Nanobody variants against the mannitol-specific phosphotransferase enzyme IIA component

A loop histidine, set among leucine and methionine side chains with charged residues nearby, marked the binding site on the bacterial mannitol-specific phosphotransferase enzyme IIA component. All structures and binding effects described here were computed, and none was tested at the bench.

Target sequence: MDLVKFLKKELIWVDVSCETQEDIFKTVASQGEKLHYVTSHFLSKLLEREAVFPTGLKLDGYGVALPHTDPECVSEQFIAVLTSKKGIPFQLMEDKNQSVRAEVIFVLGLNEPHSQLEVLRQLMGIIQDKGNIRALNEANSAEQIIQILKKIAVNE

Starting nanobody sequence: QVQLVETGGGLVQPGGSLRLSCTASGFEIIAYRMYWVRQAPGKGLEWLSGITPLLGTTSYARSVKGRFTISRDNAKNTLYLQMNSLQPDDTAVYFCVKLGGFLNGDETEEYWGQGTQVTVSS

Computed backbone of the complex, before any changes:
């Protein structure tokens, strides 16, 4: 339920041409600052946290990532979504010496504990279904991403 | 408030089995890295096993691999350690440990339960 409330069309990018996680983070942080959703420290804190506590998840034949940082950097809650057909390298949460190419990246701007827990449960259901990740990666617009995620949330 | 309560310890004969439980409150275990650690009498702490947030990928110390199995039940908010083929040198206090949160910042913070005694002897 809460996942859909935090989706913002302005924070959704399909099939990005970015090659690195830094480019992803700069893209989200720049737009998030323009929208007054994050502070000026969001980018640096996001980079710092991902370097120490990587969020890459290797699933059966695909990868996702859930980058996030300190709640103090978040003024308005959001979930940014970025897709990449080639995938963006992220170190694995389980072993920072390994990596995965993340095909869908959820950048989390959550600063309320109940929202954090509810969103996390929903994301786990979404990312463990390969069909969901394929549908997101086949989307051609931010609006399609939102509709796909809305359909998944209703069926939950 | 974070709480971890270990149960399931006790006296067991060599070759026997025990299942330890760690019931968590104040947080959801799916969102955190969780460890089992033990301390044998007069010895230092020994990391035994871990389970990652979200996907629950497991890892084991060489000393227990193949004999011990970590698992969790997210609905009961409980972490388990299944211990098989126990030997006298497995005698220790066993602790459940929660690291800092996936979404709550500093993963270097450690929260420990009170521990549960496991004694392997005839």
């Amino acid at each position: 339920m809460d996942l859909v409330k935090f989706l913002k069309k302005e924070l959704i990018w399909v099939d990005v041409s970015c090659e690195t996680q830094e480019d992803i983070f700069k893209t989200v942080a720049s737009q998030g600052e323009k929208l007054h959703y994050v502070t000026s420290h969001f980018l640096s804190k996001l980079l710092e946290r991902e370097a120490v506590f990587p969020t890459g998840l290797k699933l059966d034949g695909y990868g996702v990532a859930l980058p996030h940082t300190d709640p103090e950097c978040v003024s308005e809650q959001f979930i940014a979504v970025l897709t990449s057909k080639k995938g963006i390298p992220f170190q694995l949460m389980e072993d920072k010496n390994q990596s995965v190419r993340a095909e869908v990246i959820f950048v989390l701007g959550l600063n309320e504990p109940h929202s954090q827990l509810e969103v996390l449960r929903q994301l786990m259901g979404i990312i463990q279904d390969k069909g969901n990740i394929r549908a997101l990666n086949e989307a051609n617009s931010a609006e399609q991403i939102i509709q796909i995620l809305k359909k998944i949330a209703v069926n939950e | 408030q974070v709480q971890l309560v270990e149960t399931g310890g006790g006296l067991v004969q060599p070759g026997g089995s025990l299942r330890l439980s760690c019931t968590a409150s104040g947080f959801e275990i799916i969102a955190y890295r969780m460890y089992w650690v033990r301390q044998a009498p007069g010895k230092g702490l020994e990391w035994l096993s871990g389970i990652t947030p979200l996907l629950g990928t497991t890892s084991y110390a060489r000393s227990v691999k193949g004999r011990f199995t970590i698992s969790r039940d997210n609905a009961k908010n409980t972490l388990y350690l299944q211990m098989n083929s126990l030997q006298p040198d497995d005698t220790a206090v066993y602790f459940c440990v929660k690291l800092g949160g996936f979404l709550n910042g500093d993963e270097t913070e450690e929260y420990w339960g009170q521990g549960t005694q496991v004694t392997v002897s005839s």

Residues were numbered sequentially along each chain, without an antibody numbering scheme. Each round was compared with the reference, the best design up to that point, which at first was the starting nanobody.

In round 1, p.Thr52Ser in CDR2 left predicted binding essentially unchanged. Threonine had rested against target Glu94, which serine only grazed, while binder Phe102 gained contact with target Thr55. The threonine methyl group seemed to contribute little, and the substitution was not kept.

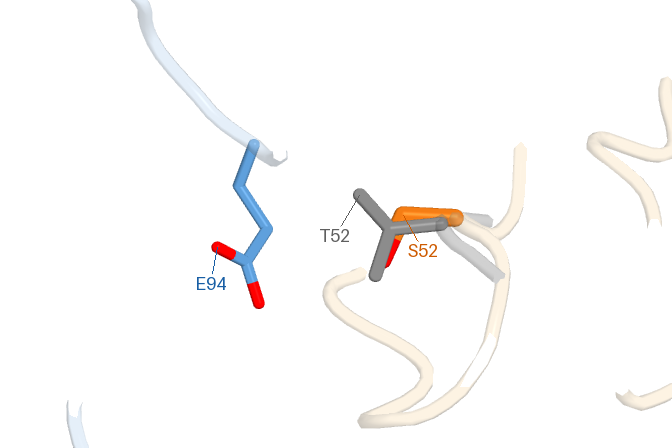
Substitution p.Thr52Ser beside target Glu94, with the old side chain gray, the new one orange and the target blue. In every panel, a dashed line is a polar contact in that particular model; a bond that most other predictions lack is treated as absent in the text.

Round 2, p.Leu55Glu in CDR2, was predicted to weaken binding greatly. Leucine had lain against target Leu57, Leu59, Met124 and Gln128, whereas the variant could not be placed reliably. A carboxylate was probably too costly to strip of water in such a largely nonpolar patch.

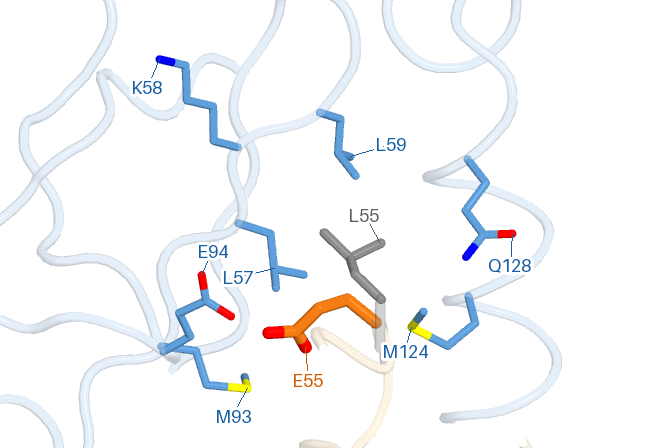
Substitution p.Leu55Glu with target residues including Leu57, Leu59, Met124 and Gln128.

The calculation was indifferent to p.Pro53Val in CDR2 in round 3. Both residues leaned on target Met93, suggesting that either small nonpolar side chain would serve. Binder Ile30 gained contact with target Met124, and binder Asn104 packed and hydrogen-bonded with target Gln116, but the reference stayed the same.

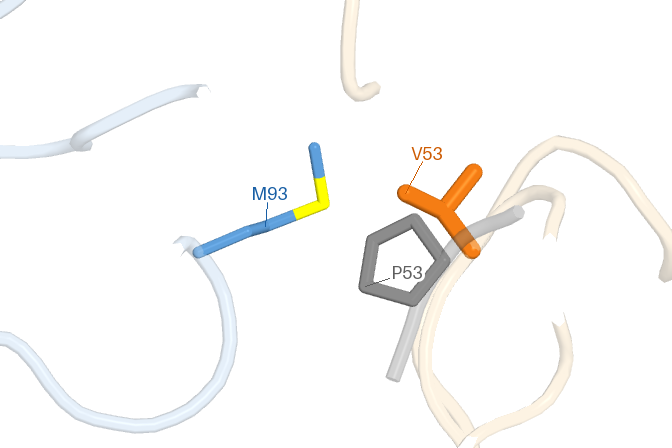
Substitution p.Pro53Val beside target Met93.

In round 4, p.Phe102Asn in CDR3 was strongly disfavored by the calculation. Phenylalanine had nestled among target Leu66, His68, Met93 and Leu120, with backbone hydrogen bonds to Arg49 and His68. No dependable bound arrangement emerged with asparagine, whose small polar amide presumably could not replace the broad hydrophobic ring.

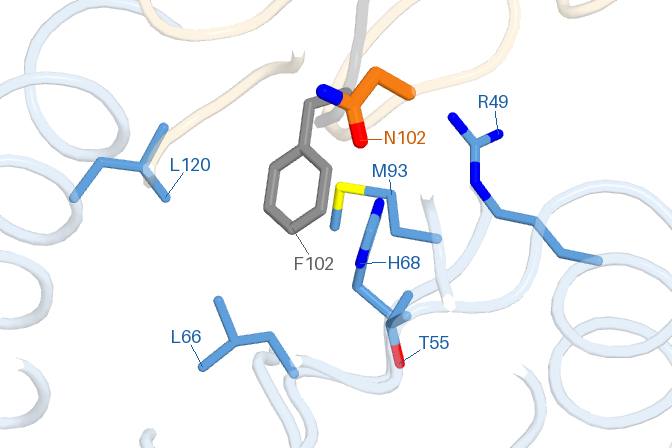
Substitution p.Phe102Asn with target residues including Leu66, His68, Met93 and Leu120.

Predicted binding was weaker with p.Phe102Ser in round 5. The binder's position on the target again became uncertain, consistent with a need for nonpolar bulk beside target Leu66 and His68. The contacts did not explain why serine cost less than asparagine.

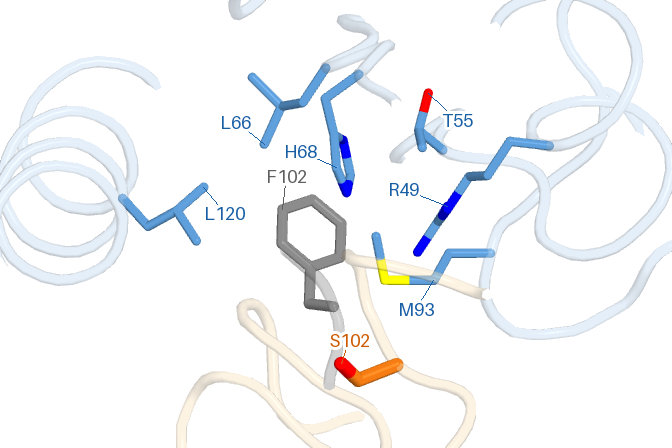
Substitution p.Phe102Ser with target residues including Arg49, Leu66, His68 and Met93.

Round 6, p.Leu103Gln in CDR3, was predicted to destabilize the complex. Leucine had sat against target His68 and Gln116, and the glutamine variant gave no trustworthy placement. Because the side chains are similar in size, added polarity was the likelier cause.

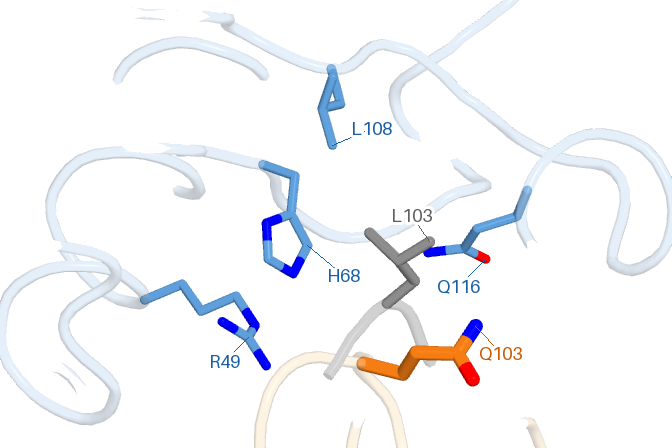
Substitution p.Leu103Gln with target Arg49, His68, Leu108 and Gln116.

In round 7, p.Arg33Gly in CDR1 made no appreciable difference to predicted binding. Arginine had hydrogen-bonded to the backbone of target Met93, and glycine held no lasting contact. Gains elsewhere may have compensated: binder Thr52 hydrogen-bonded to target Glu94, and binder Leu54 and Phe102 reached target Met93 and Thr55, respectively. The starting nanobody remained the reference.

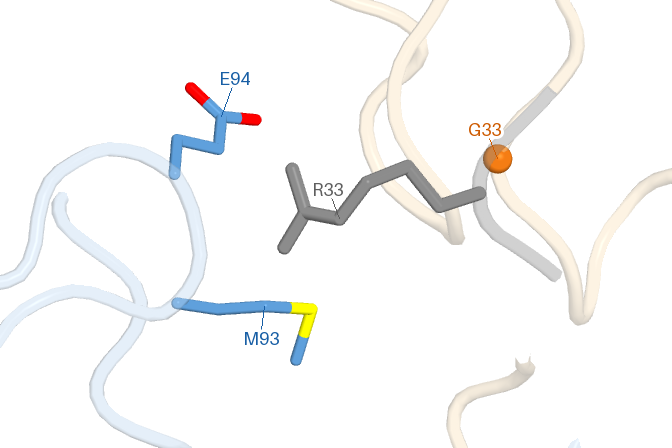
Substitution p.Arg33Gly beside target Met93 and Glu94.

Round 8, p.Gly105Pro in CDR3, was predicted to strengthen binding. Glycine had only brushed target Arg49 and Phe53, whereas proline pressed against both. Its ring plausibly supplied packing surface while stiffening the loop. Elsewhere, binder Ile30, Thr52 and Leu54 gained interactions with target Met124, Glu94 and Met93, respectively. Binder Leu55 and Glu107 lost their packing with target Gln128 and Phe53, and binder Phe102 lost its backbone hydrogen bond to target Arg49. This variant became the reference.

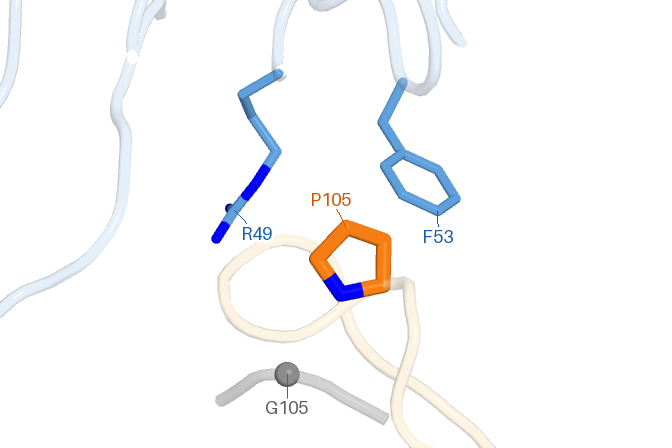
Substitution p.Gly105Pro with target Arg49 and Phe53, the old binder superimposed on the new pose.

The calculation favored p.Ile30Phe in CDR1 in round 9. Isoleucine had touched target Met124, while phenylalanine settled instead on the helical target residues Leu120 and Arg121. The larger, flat ring may have better covered the leucine and the aliphatic stem of the arginine. Phe30 joined Pro105 in the reference.

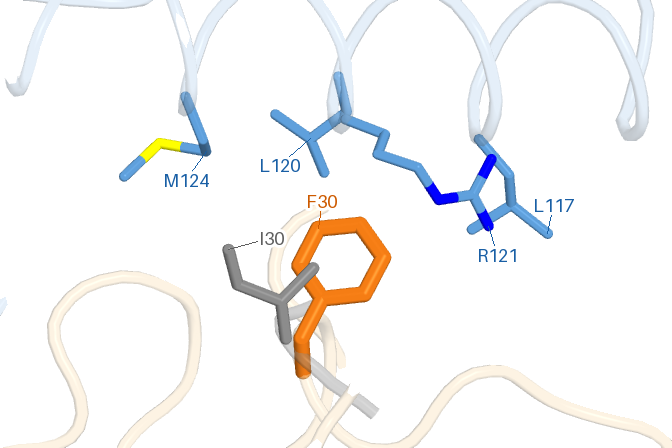
Substitution p.Ile30Phe with target Leu117, Leu120, Arg121 and Met124.

Round 10 combined p.Thr52Gln in CDR2 with p.Leu103Phe in CDR3, and predicted binding was stronger. Gln52 stayed against target Glu94 but lacked threonine's hydrogen bond. Phe103 retained leucine's contacts with target His68, Gln116 and Leu120 and extended to Leu108. Binder Phe30 also reached target Leu117, and binder Thr57 gained a backbone hydrogen bond to target Glu94. Fuller hydrophobic packing was a plausible explanation, although neither substitution was tested alone. Both were carried into the reference.

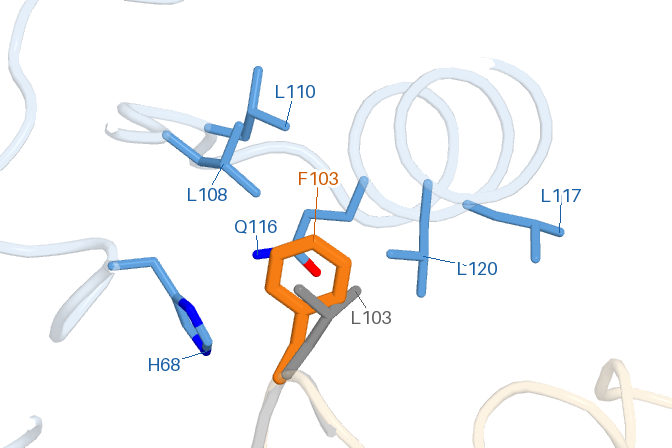
Substitution p.Leu103Phe with target residues including His68, Leu108, Gln116 and Leu120.

In round 11, p.Phe103Trp was neither favored nor disfavored by the calculation. Tryptophan kept phenylalanine's partners, reached target Leu110 and gained a backbone hydrogen bond to target Arg49, while binder Phe102 met target Leu108. The site apparently had room for the larger ring, but the added contacts brought no clear benefit, so Phe103 stayed.

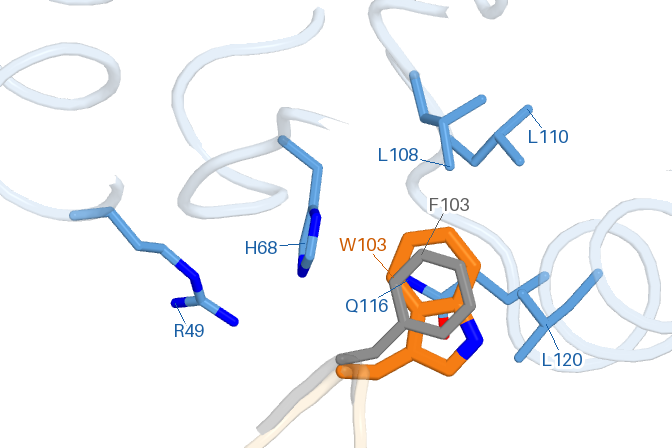
Substitution p.Phe103Trp with target residues including Arg49, His68, Leu108 and Leu110.

Round 12, p.Leu55Asp, was predicted to destabilize the complex severely. In this reference leucine rested on target Leu57; aspartate instead put its negative charge near target Glu94, and binder Thr57 lost its backbone hydrogen bond to that residue. Charge repulsion and lost hydrophobic packing probably acted together, which would also fit the earlier glutamate result.

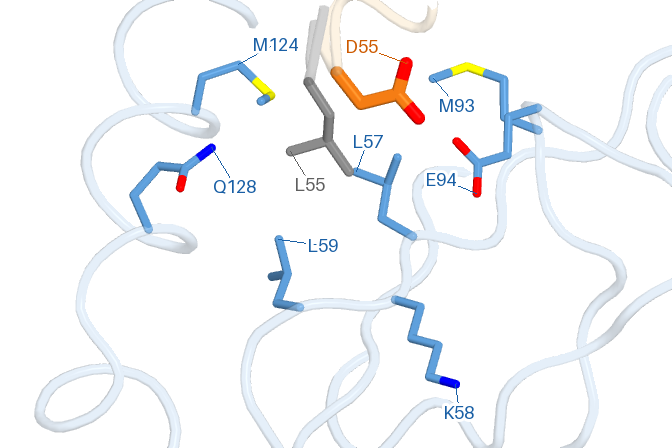
Substitution p.Leu55Asp with target residues including Leu57, Leu59, Glu94 and Met124.

Round 13 applied p.Phe102Asn to the updated reference, and predicted binding was far weaker. Asparagine only skimmed target Arg49, Phe53 and Met93, giving up the ring's close packing and the backbone hydrogen bond to target His68. Among other shifts, binder Phe103 lost target Leu108 and picked up Met93. The intervening substitutions evidently had not made Phe102 dispensable.

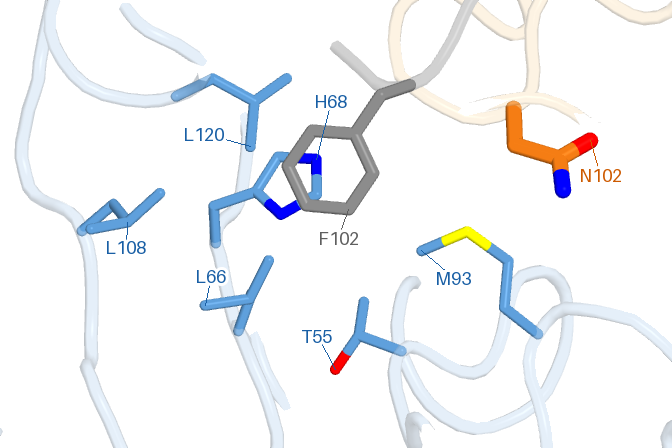
Substitution p.Phe102Asn with target residues including Leu66, His68, Met93 and Leu108.

Predicted binding held about level with p.Leu54Gly in CDR2 in round 14. Leucine had contacted target Leu57, Met93, Leu120 and Met124, whereas glycine scarcely reached Met124. Other residues may have made up the loss, since binder Leu55 moved onto target Met124, binder Phe102 met target Leu108 and binder Phe103 formed a backbone hydrogen bond to target Arg49. The reference kept Leu54.

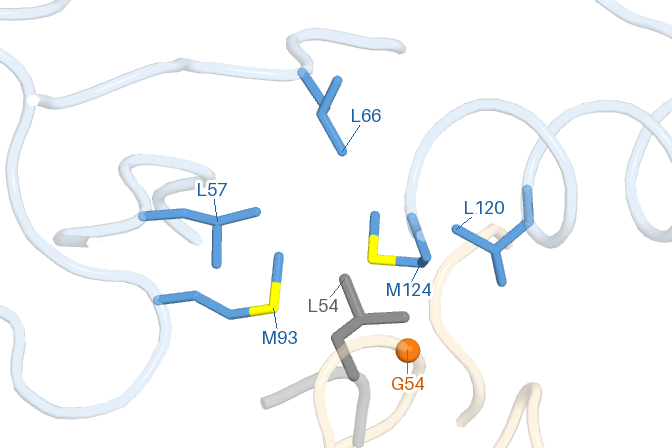
Substitution p.Leu54Gly with target Leu57, Leu66, Met93, Leu120 and Met124.

In round 15, p.Phe102Arg was predicted to weaken binding sharply. Of phenylalanine's partners, arginine retained only target Met93. Binder Phe103 took over the contact with target Leu66 and the backbone hydrogen bond to His68, without rescuing the design. Size alone seemed insufficient, as a charged side chain was a poor match for this mostly nonpolar pocket.

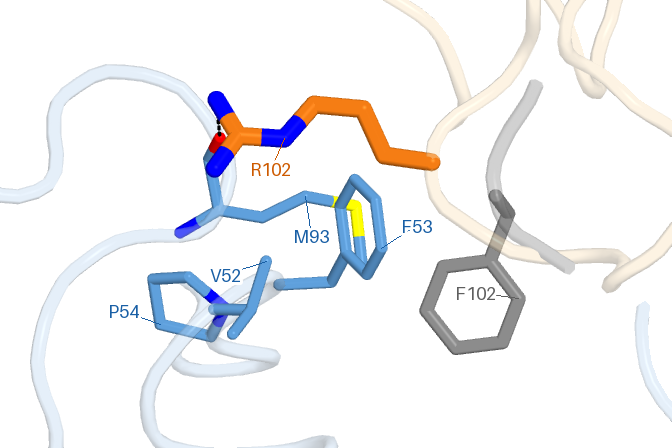
Substitution p.Phe102Arg with target Val52, Phe53, Pro54 and Met93, the old binder superimposed on the new pose.

The best design overall was the reference from round 10, carrying p.Ile30Phe, p.Thr52Gln, p.Leu103Phe and p.Gly105Pro. Its predicted binding was far stronger than that of the starting nanobody, and its interface was modeled with confidence.

Final nanobody sequence: QVQLVETGGGLVQPGGSLRLSCTASGFEIFAYRMYWVRQAPGKGLEWLSGIQPLLGTTSYARSVKGRFTISRDNAKNTLYLQMNSLQPDDTAVYFCVKLGGFFNPDETEEYWGQGTQVTVSS

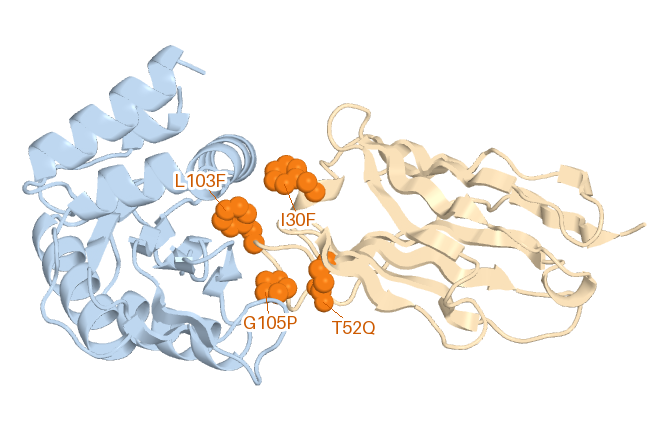
The whole final complex, with the target pale blue, the binder pale orange and side chains differing from the start as orange spheres.

Taken together, the predictions favored a binder that brought aromatic CDR3 side chains to target His68 and the hydrophobic residues around it. Binder position 102 did best with phenylalanine, though only polar and charged alternatives were tried. Position 103 suited a large nonpolar residue, with tryptophan no better than phenylalanine. The calculation also preferred proline at 105 against target Phe53, phenylalanine at 30 along the target helix bearing Leu117, Leu120 and Arg121, and leucine over acidic residues at 55 beside target Leu57.

Polar interactions in the final model included a salt bridge from binder Glu28 to target Arg121 and hydrogen bonding from binder Thr57 to target Glu94, but neither position was varied. Binder positions 33, 52, 53 and 54 tolerated the substitutions tried, even where contacts were lost. The choices to avoid, according to the predictions, were polar or charged side chains at 102, glutamine at 103 and a negative charge at 55.